# A nanobody against an Asgard glutaredoxin family protein

The target is a glutaredoxin family protein from the Asgard archaea, or possibly one domain of it.

Target sequence: MHENLDFVKEDGEKNPCDIQVYALSTCGFCKRGLDFLRNNKITFRYIYVDQLKPDQRMKIKRDLRDKFEERLGFPFVVIDGGDKVLVGFTENKWKVAFLEA

Its site combines an exposed β-strand, neighbouring helices and acidic loops. The binder is a nanobody of 124 residues.

Starting sequence: QVQLVESGGGLVQAGGSLRLSCAASRRSSSIARMAWFRQAPGKEREFVAKIKLYRGTTTYGDSVKGRFTISRDNAEYLVYLQMDSLKPEDTAVYYCAAWRARLVGSDNEGPDYWGQGTQVTVSS

This is the structural model for those sequences.
Amino acid sequence: MHENLDFVKEDGEKNPCDIQVYALSTCGFCKRGLDFLRNNKITFRYIYVDQLKPDQRMKIKRDLRDKFEERLGFPFVVIDGGDKVLVGFTENKWKVAFLEA
Amino acid sequence: QVQLVESGGGLVQAGGSLRLSCAASRRSSSIARMAWFRQAPGKEREFVAKIKLYRGTTTYGDSVKGRFTISRDNAEYLVYLQMDSLKPEDTAVYYCAAWRARLVGSDNEGPDYWGQGTQVTVSS
């Protein structure tokens, strides 16, 4: 999703699924989510939506809201190209999604 | 609105084969999974096969495992059901179904969209 954006790829030892993280650079839960993936050595891609130009940021927020019909919250995680989503960082849900699959 | 259009149903002798097709409309860009269900007269609707469109991961109902194959053509937004070694018990209306993306941790709900169905009749 949004494959033409400058997502930052971080390679880990595990690649359980395709993981795209939409984050805010000033968000504590976003930092915790990214650190969870790093500490568990999981491959993922991320982008700081708040660091994009305003029109691009608004388009991304609209695209996510419309496609998934979910209230936006960050970090917003798109799994396997949109098969599943995670909204917000909850350690237990992230363990189930990425460590127990 | 997403519309699902089935084709390929018909009459076939036991031991024969049929291939069903399901096309999703262009508005299907939000579709994450597609599946086939079937319903015989007087019976509840039964899961047949499911495919996740991103990676092509498949799941089958026990009664069709080894005989039916679900596949996809993502370039055409098409999903197929190849039915081999058909039995009279496979006689049913076959429905294409589709799901939007799911929130992790929510209960698994039924499909968001259904096709109108196509009749498959297997004669002995």
């Amino acid at each position: 999703m949004h494959e033409n954006l400058d997502f930052v790829k971080e390679d880990g030892e595990k690649n359980p699924c395709d993981i795209q993280v939409y984050a805010l650079s000033t968000c504590g839960f976003c930092k915790r989510g990214l650190d969870f993936l790093r500490n568990n050595k999981i491959t993922f891609r991320y982008i700081y939506v708040d660091q994009l130009k305003p029109d691009q940021r608004m388009k991304i927020k609209r695209d996510l809201r419309d496609k998934f019909e979910e209230r936006l919250g960050f970090p917003f995680v798109v799994i396997d190209g949109g098969d599943k989503v995670l909204v917000g960082f909850t350690e237990n849900k992230w363990k189930v999604a990425f460590l127990e699959a | 609105q997403v519309q699902l259009v089935e084709s390929g149903g018909g009459l076939v002798q036991a031991g024969g084969s049929l291939r069903l097709s399901c096309a999703a409309s262009r508005r299907s860009s939000s579709i994450a999974r597609m599946a086939w269900f079937r319903q015989a007269p007087g019976k509840e609707r039964e899961f047949v096969a499911k495919i996740k469109l991103y990676r092509g991961t498949t799941t089958y109902g026990d009664s069709v495992k080894g005989r039916f194959t679900i596949s996809r053509d993502n370039a055409e937004y098409l999903v197929y059901l190849q039915m081999d070694s058909l039995k009279p018990e496979d006689t049913a209306v076959y429905y294409c179904a589709a799901w939007r993306a799911r929130l992790v941790g929510s209960d698994n709900e039924g499909p968001d969209y259904w096709g109108q169905g196509t009749q498959v009749t297997v004669s002995s």

Residues are numbered sequentially along each chain, with no antibody scheme. At the start, the nanobody's CDR3 pairs with the target strand at Asp83 and Val85, CDR1 approaches the helix bearing Lys67 and Phe68, and CDR2 meets the loops around Asp18 and Asp80.

Every structure and outcome here comes from computational prediction, and none from laboratory measurement. Each design changes the nanobody and is compared with the baseline, the best design so far.

## Around the helix at Lys67 and Phe68

The first design changes Ser29 to Tyr and Ser106 to Asp. Ser29 makes a backbone hydrogen bond to the target's Lys67, while Ser106 has no steady partner. The modelled interface improves, and both changes enter the baseline. Tyr29 keeps the bond and packs against Lys67, whereas Asp106 remains free. An aromatic ring suits lysine's hydrocarbon stem, though the two changes are not tested separately.

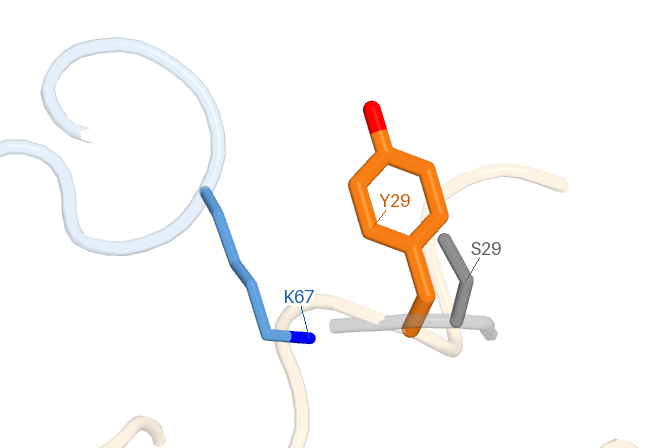
Ser29 to Tyr beside Lys67, with the old side chain gray, the new one orange and the target blue. In every panel, a dashed line is a polar contact in that particular model; only those that persist from model to model count as bonds in the text.

In CDR3, Ala101 to Asp comes with Val104 to Trp. Ala101 rests on the target's Phe68, and Val104 packs against Lys84, Leu86 and Ala97 while pairing its backbone with Val85. Predicted affinity falls sharply, and no reliable binding mode emerges. A charge pressed against Phe68 or a bulky ring crowding the strand could each be responsible.

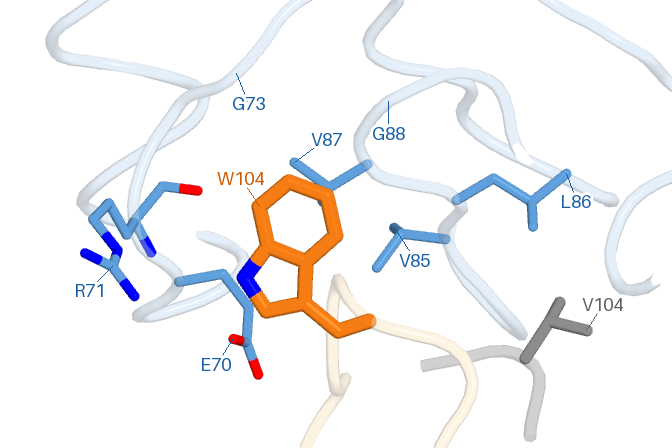
Val104 to Trp, laid onto the earlier pose near target residues including Val85, Leu86 and Val87.

Ser30, which only grazes the target's Lys67, changes to Thr. The result is a predicted gain, and Thr30 is kept. It hydrogen-bonds to the backbone of Lys67 and packs on Phe68, while the nanobody's Val104 also reaches Lys93. Threonine's extra methyl group probably supplies packing at little cost in space.

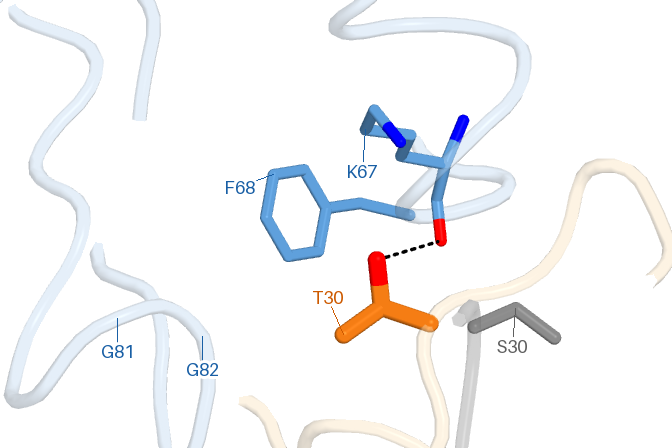
Ser30 to Thr among the target's Lys67, Phe68, Gly81 and Gly82.

The next design changes Thr30 to Tyr and Ala32 to Ser. Thr30 holds Lys67 and Phe68 as just described, and Ala32 lies against the target's Asp83. The modelled interface deteriorates markedly. Tyr30 extends to Gly81 and Gly82 and Ser32 still touches Asp83, but the nanobody's Arg55 stops packing on Asp80. The larger ring may displace CDR2, although Ser32 could also contribute.

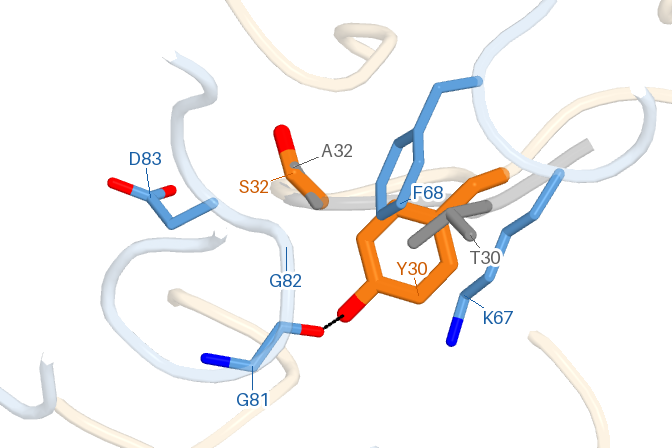
Thr30 to Tyr and Ala32 to Ser, with the target's Lys67, Phe68, Gly81, Gly82 and Asp83.

## The aspartates facing CDR1 and CDR2

Arg33 to Ile is paired with Arg55 to Gly. Arg33 forms a salt bridge with the target's Asp83, despite the like charge of Lys84 nearby, and Arg55 forms one with Asp80. A large predicted loss follows, with the nanobody's placement left uncertain. Neither replacement can balance a carboxylate, a likely cause, but which arginine matters more is unresolved.

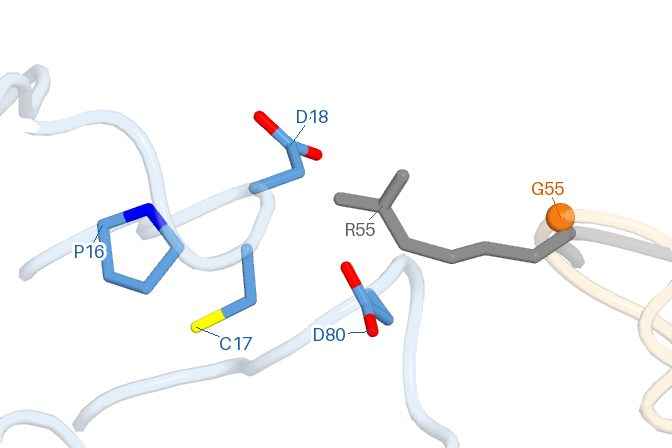
Arg55 to Gly, laid onto the earlier pose beside the target's Pro16, Cys17, Asp18 and Asp80.

Another design combines Tyr54 to Arg with Ala101 to Leu. Tyr54 hydrogen-bonds to the target's Asp18 and packs on Asp18, Asp80 and Gly81, while Ala101 touches Phe68. Predicted affinity drops steeply, again without a dependable model of the complex. Arginine suits the local charge but may not replace the flat ring, and leucine may be too large beside Phe68.

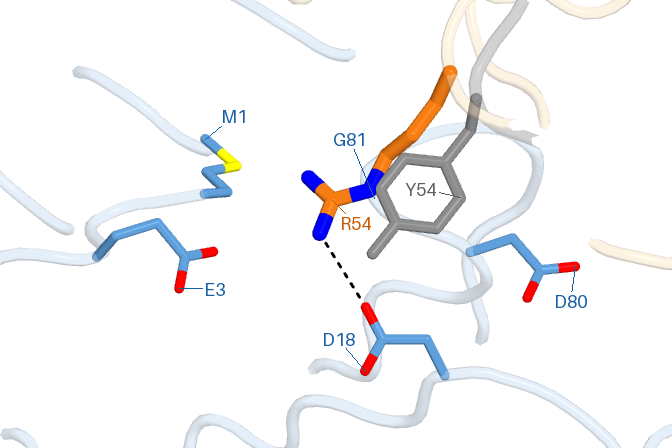
Tyr54 to Arg, with the target's Met1, Glu3, Asp18, Asp80 and Gly81.

## The strand and the surface beside it

Leu103, which packs on the target's Glu70, Val85 and Val87, changes to Ile. The modelled interface deteriorates, so leucine stays. Ile103 touches only Glu70. Elsewhere, Tyr29 regains a backbone bond to Lys67, but Thr30 loses its backbone pairing there and Tyr54 stops packing on Asp18. Branching closer to the backbone seems to leave isoleucine short of the valines, despite its identical volume.

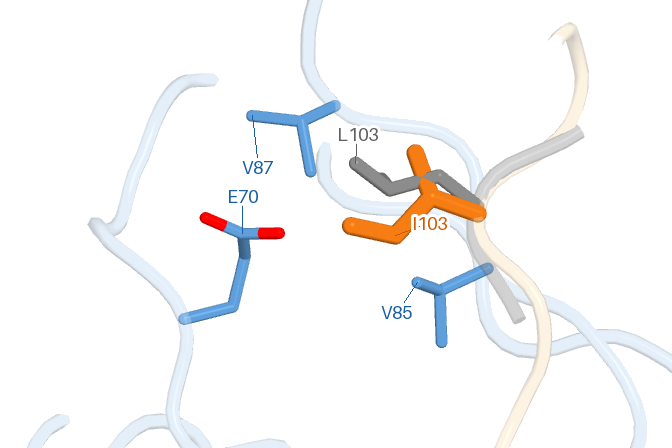
Leu103 to Ile opposite the target's Glu70, Val85 and Val87.

In CDR1, Ile31 changes to Val and Ala32 to Met. Ile31 has no lasting target contact, and Ala32 touches only Asp83. Predicted affinity rises, and the pair joins the baseline. Val31 stays clear of the target, but Met32 spans Lys67, Phe68, Gly82 and Asp83. The nanobody's Arg27 gains salt bridges with Asp66 and Glu69 and a bond to the Asp66 backbone, while Thr30 gives up its Phe68 packing and backbone pairing with Lys67. Flexible methionine plausibly fills the space between helix and strand, though Val31 may help.

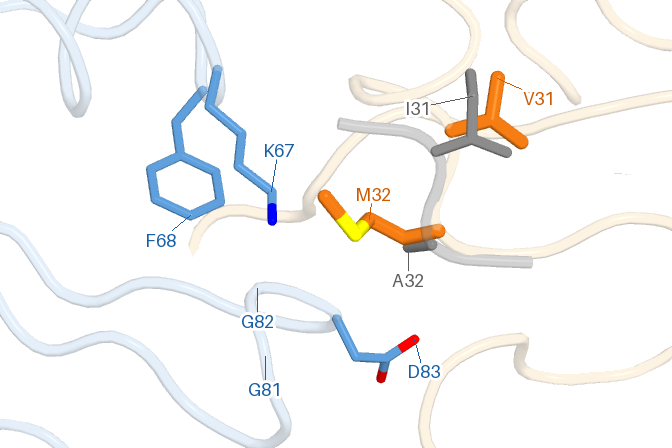
Ala32 to Met and Ile31 to Val, with the target's Lys67, Phe68, Gly81, Gly82 and Asp83.

Arg100 to Lys and Arg102 to Asn are tried together. Arg100 forms a salt bridge with the target's Glu69, and Arg102 pairs its backbone with Asp83 and Val85. The predicted loss is large. Lys100 and Asn102 preserve those interactions, although the nanobody's Arg27 loses its bridge to Asp66. The contacts explain little, but removing positive charge near an acidic surface may matter.

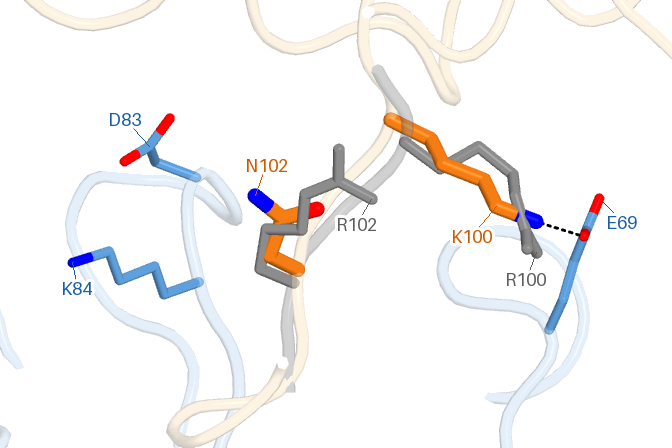
Arg102 to Asn and Arg100 to Lys near the target's Glu69, Asp83 and Lys84.

Met32, lying across the target's Lys67, Phe68, Gly82 and Asp83, changes to His. Predicted affinity falls. His32 keeps Gly82 and Asp83 but misses the helix. A shorter, polar ring apparently cannot span the gap, which supports a role for methionine in the earlier gain.

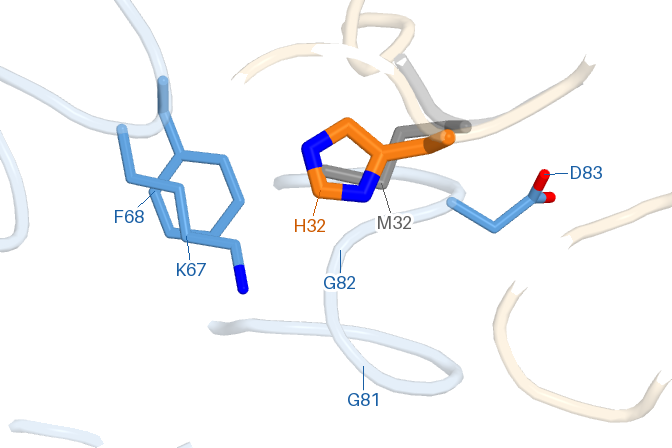
Met32 to His among the target's Lys67, Phe68, Gly81, Gly82 and Asp83.

## CDR3 and the acidic patch at Glu69

Arg100 to Lys returns, now with Arg102 to Glu. The baseline arginines hold the target's Glu69 and strand backbone, respectively. The modelled interface deteriorates severely. Both interactions persist, Glu102 packs on Lys84, and Tyr29 picks up a backbone bond to Lys67, but the nanobody's Arg27 lets go of Asp66 and Glu69. Backbone pairing alone appears insufficient. The cause could be the shared Lys100, the loss of Arg102, or both.

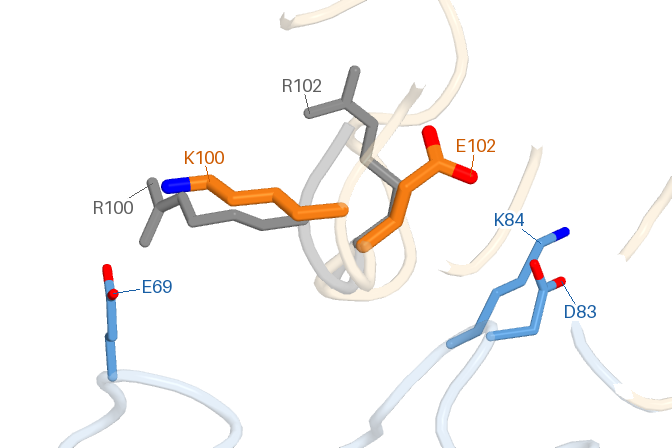
Arg102 to Glu and Arg100 to Lys beside the target's Glu69, Asp83 and Lys84.

Glu109, a CDR3 residue with no regular target partner, changes to Asp. Predicted affinity is essentially unchanged, and the baseline keeps Glu109. Asp109 also stays away from the target, so shortening the side chain at constant charge probably disturbs little.

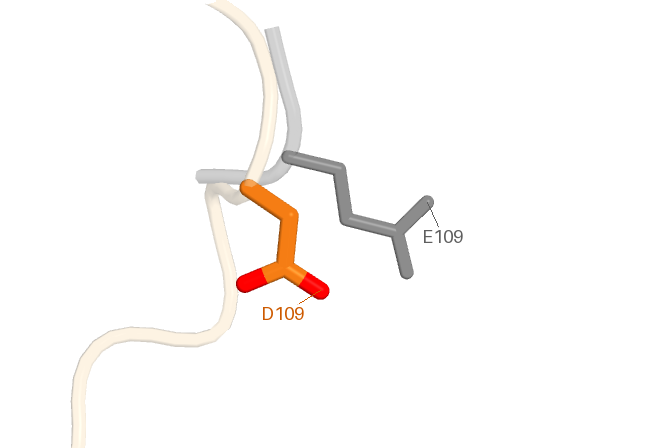
Glu109 to Asp, with no target residue close enough to be drawn.

Arg100 to Tyr, made alone, replaces the salt-bridge partner of the target's Glu69. This brings a large predicted loss, and the nanobody finds no convincing position. The single change shows that position 100 matters, probably because tyrosine lacks the charge and reach of arginine.

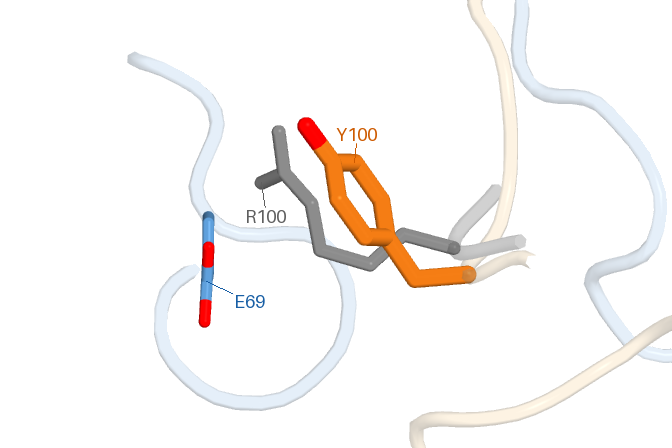
Arg100 to Tyr beside the target's Glu69.

Arg100 to Thr accompanies Leu103 to Tyr. In the baseline, Arg100 bridges to the target's Glu69, and Leu103 packs on Glu70 and Val85. Predicted affinity falls a long way. Thr100 makes no steady contact, whereas Tyr103 packs on Glu70, Val85 and Val87 and hydrogen-bonds to the backbone of Phe68. The missing salt bridge is the likelier cause, leaving tyrosine's own effect unknown.

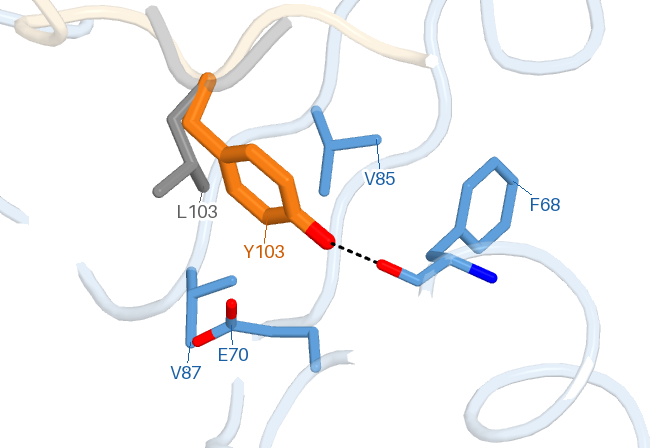
Leu103 to Tyr with the target's Phe68, Glu70, Val85 and Val87.

## The rim of the interface

Ser28 to Ala is combined with Gly110 to Asp. Neither original residue touches the target consistently. The modelled interface improves, and both changes carry forward. The new residues make no steady contact either, so contacts do not explain the gain. An effect on loop shape is possible.

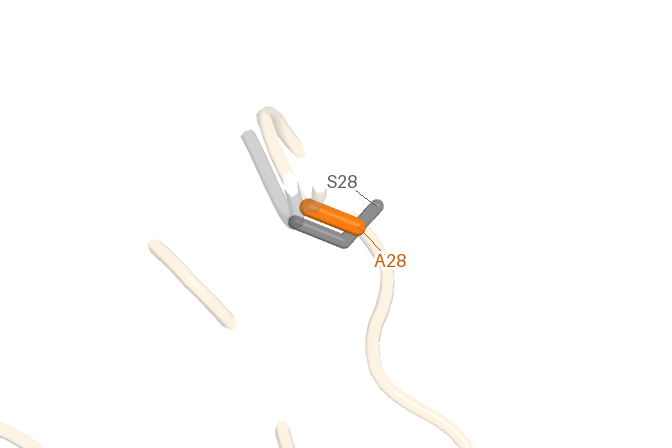
Ser28 to Ala, with no target residue near enough to be drawn.

A further design changes Arg27 to Ser and Thr30 to Glu. Arg27 forms salt bridges with the target's Asp66 and Glu69 and bonds to the Asp66 backbone, while Thr30 packs on Lys67. A large predicted loss results. Neither replacement engages the target, the nanobody's Tyr29 loses its hold on Asp66, and Met32 leaves Phe68. Removing a positive charge and adding a negative one probably loosens CDR1 from this acidic edge.

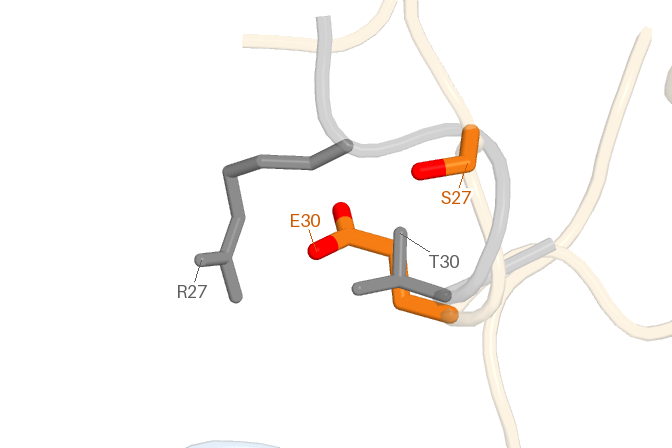
Arg27 to Ser and Thr30 to Glu, with the old binder laid onto the new pose and no target residue close enough to be drawn.

## The interface as a whole

The best design is the baseline carrying Ala28, Tyr29, Thr30, Val31, Met32, Asp106 and Asp110. Its modelled interface is confidently placed and far better than the starting one.

Final sequence: QVQLVESGGGLVQAGGSLRLSCAASRRAYTVMRMAWFRQAPGKEREFVAKIKLYRGTTTYGDSVKGRFTISRDNAEYLVYLQMDSLKPEDTAVYYCAAWRARLVGDDNEDPDYWGQGTQVTVSS

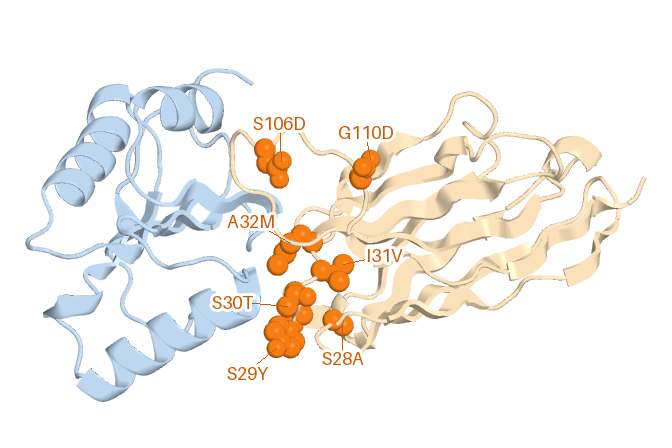
The final complex, with the target pale blue, the nanobody pale orange and side chains that differ from the start as orange spheres.

The predictions favor a binder that meets this target's acidic residues with arginine: Arg100 at Glu69, Arg27 at Asp66 and Glu69, Arg33 at Asp83, and Arg55 at Asp80. Only Arg100 is tested alone. They also favor keeping Arg102 and Val104, whose backbones pair with the target strand, and Tyr54 against Asp18, although these too are changed only in pairs.

Between the charges, shape counts. The preferred binder has long, flexible Met32 spanning helix and strand, compact Thr30 against Lys67, Tyr29 beside Asp66, small Ala101 on Phe68, and Leu103 on Val85. The predictions discourage stripping away the arginines, placing histidine at 32 or placing isoleucine at 103. With less certainty, they also disfavor larger or acidic side chains at 30 and 101, and a bulky ring at 104.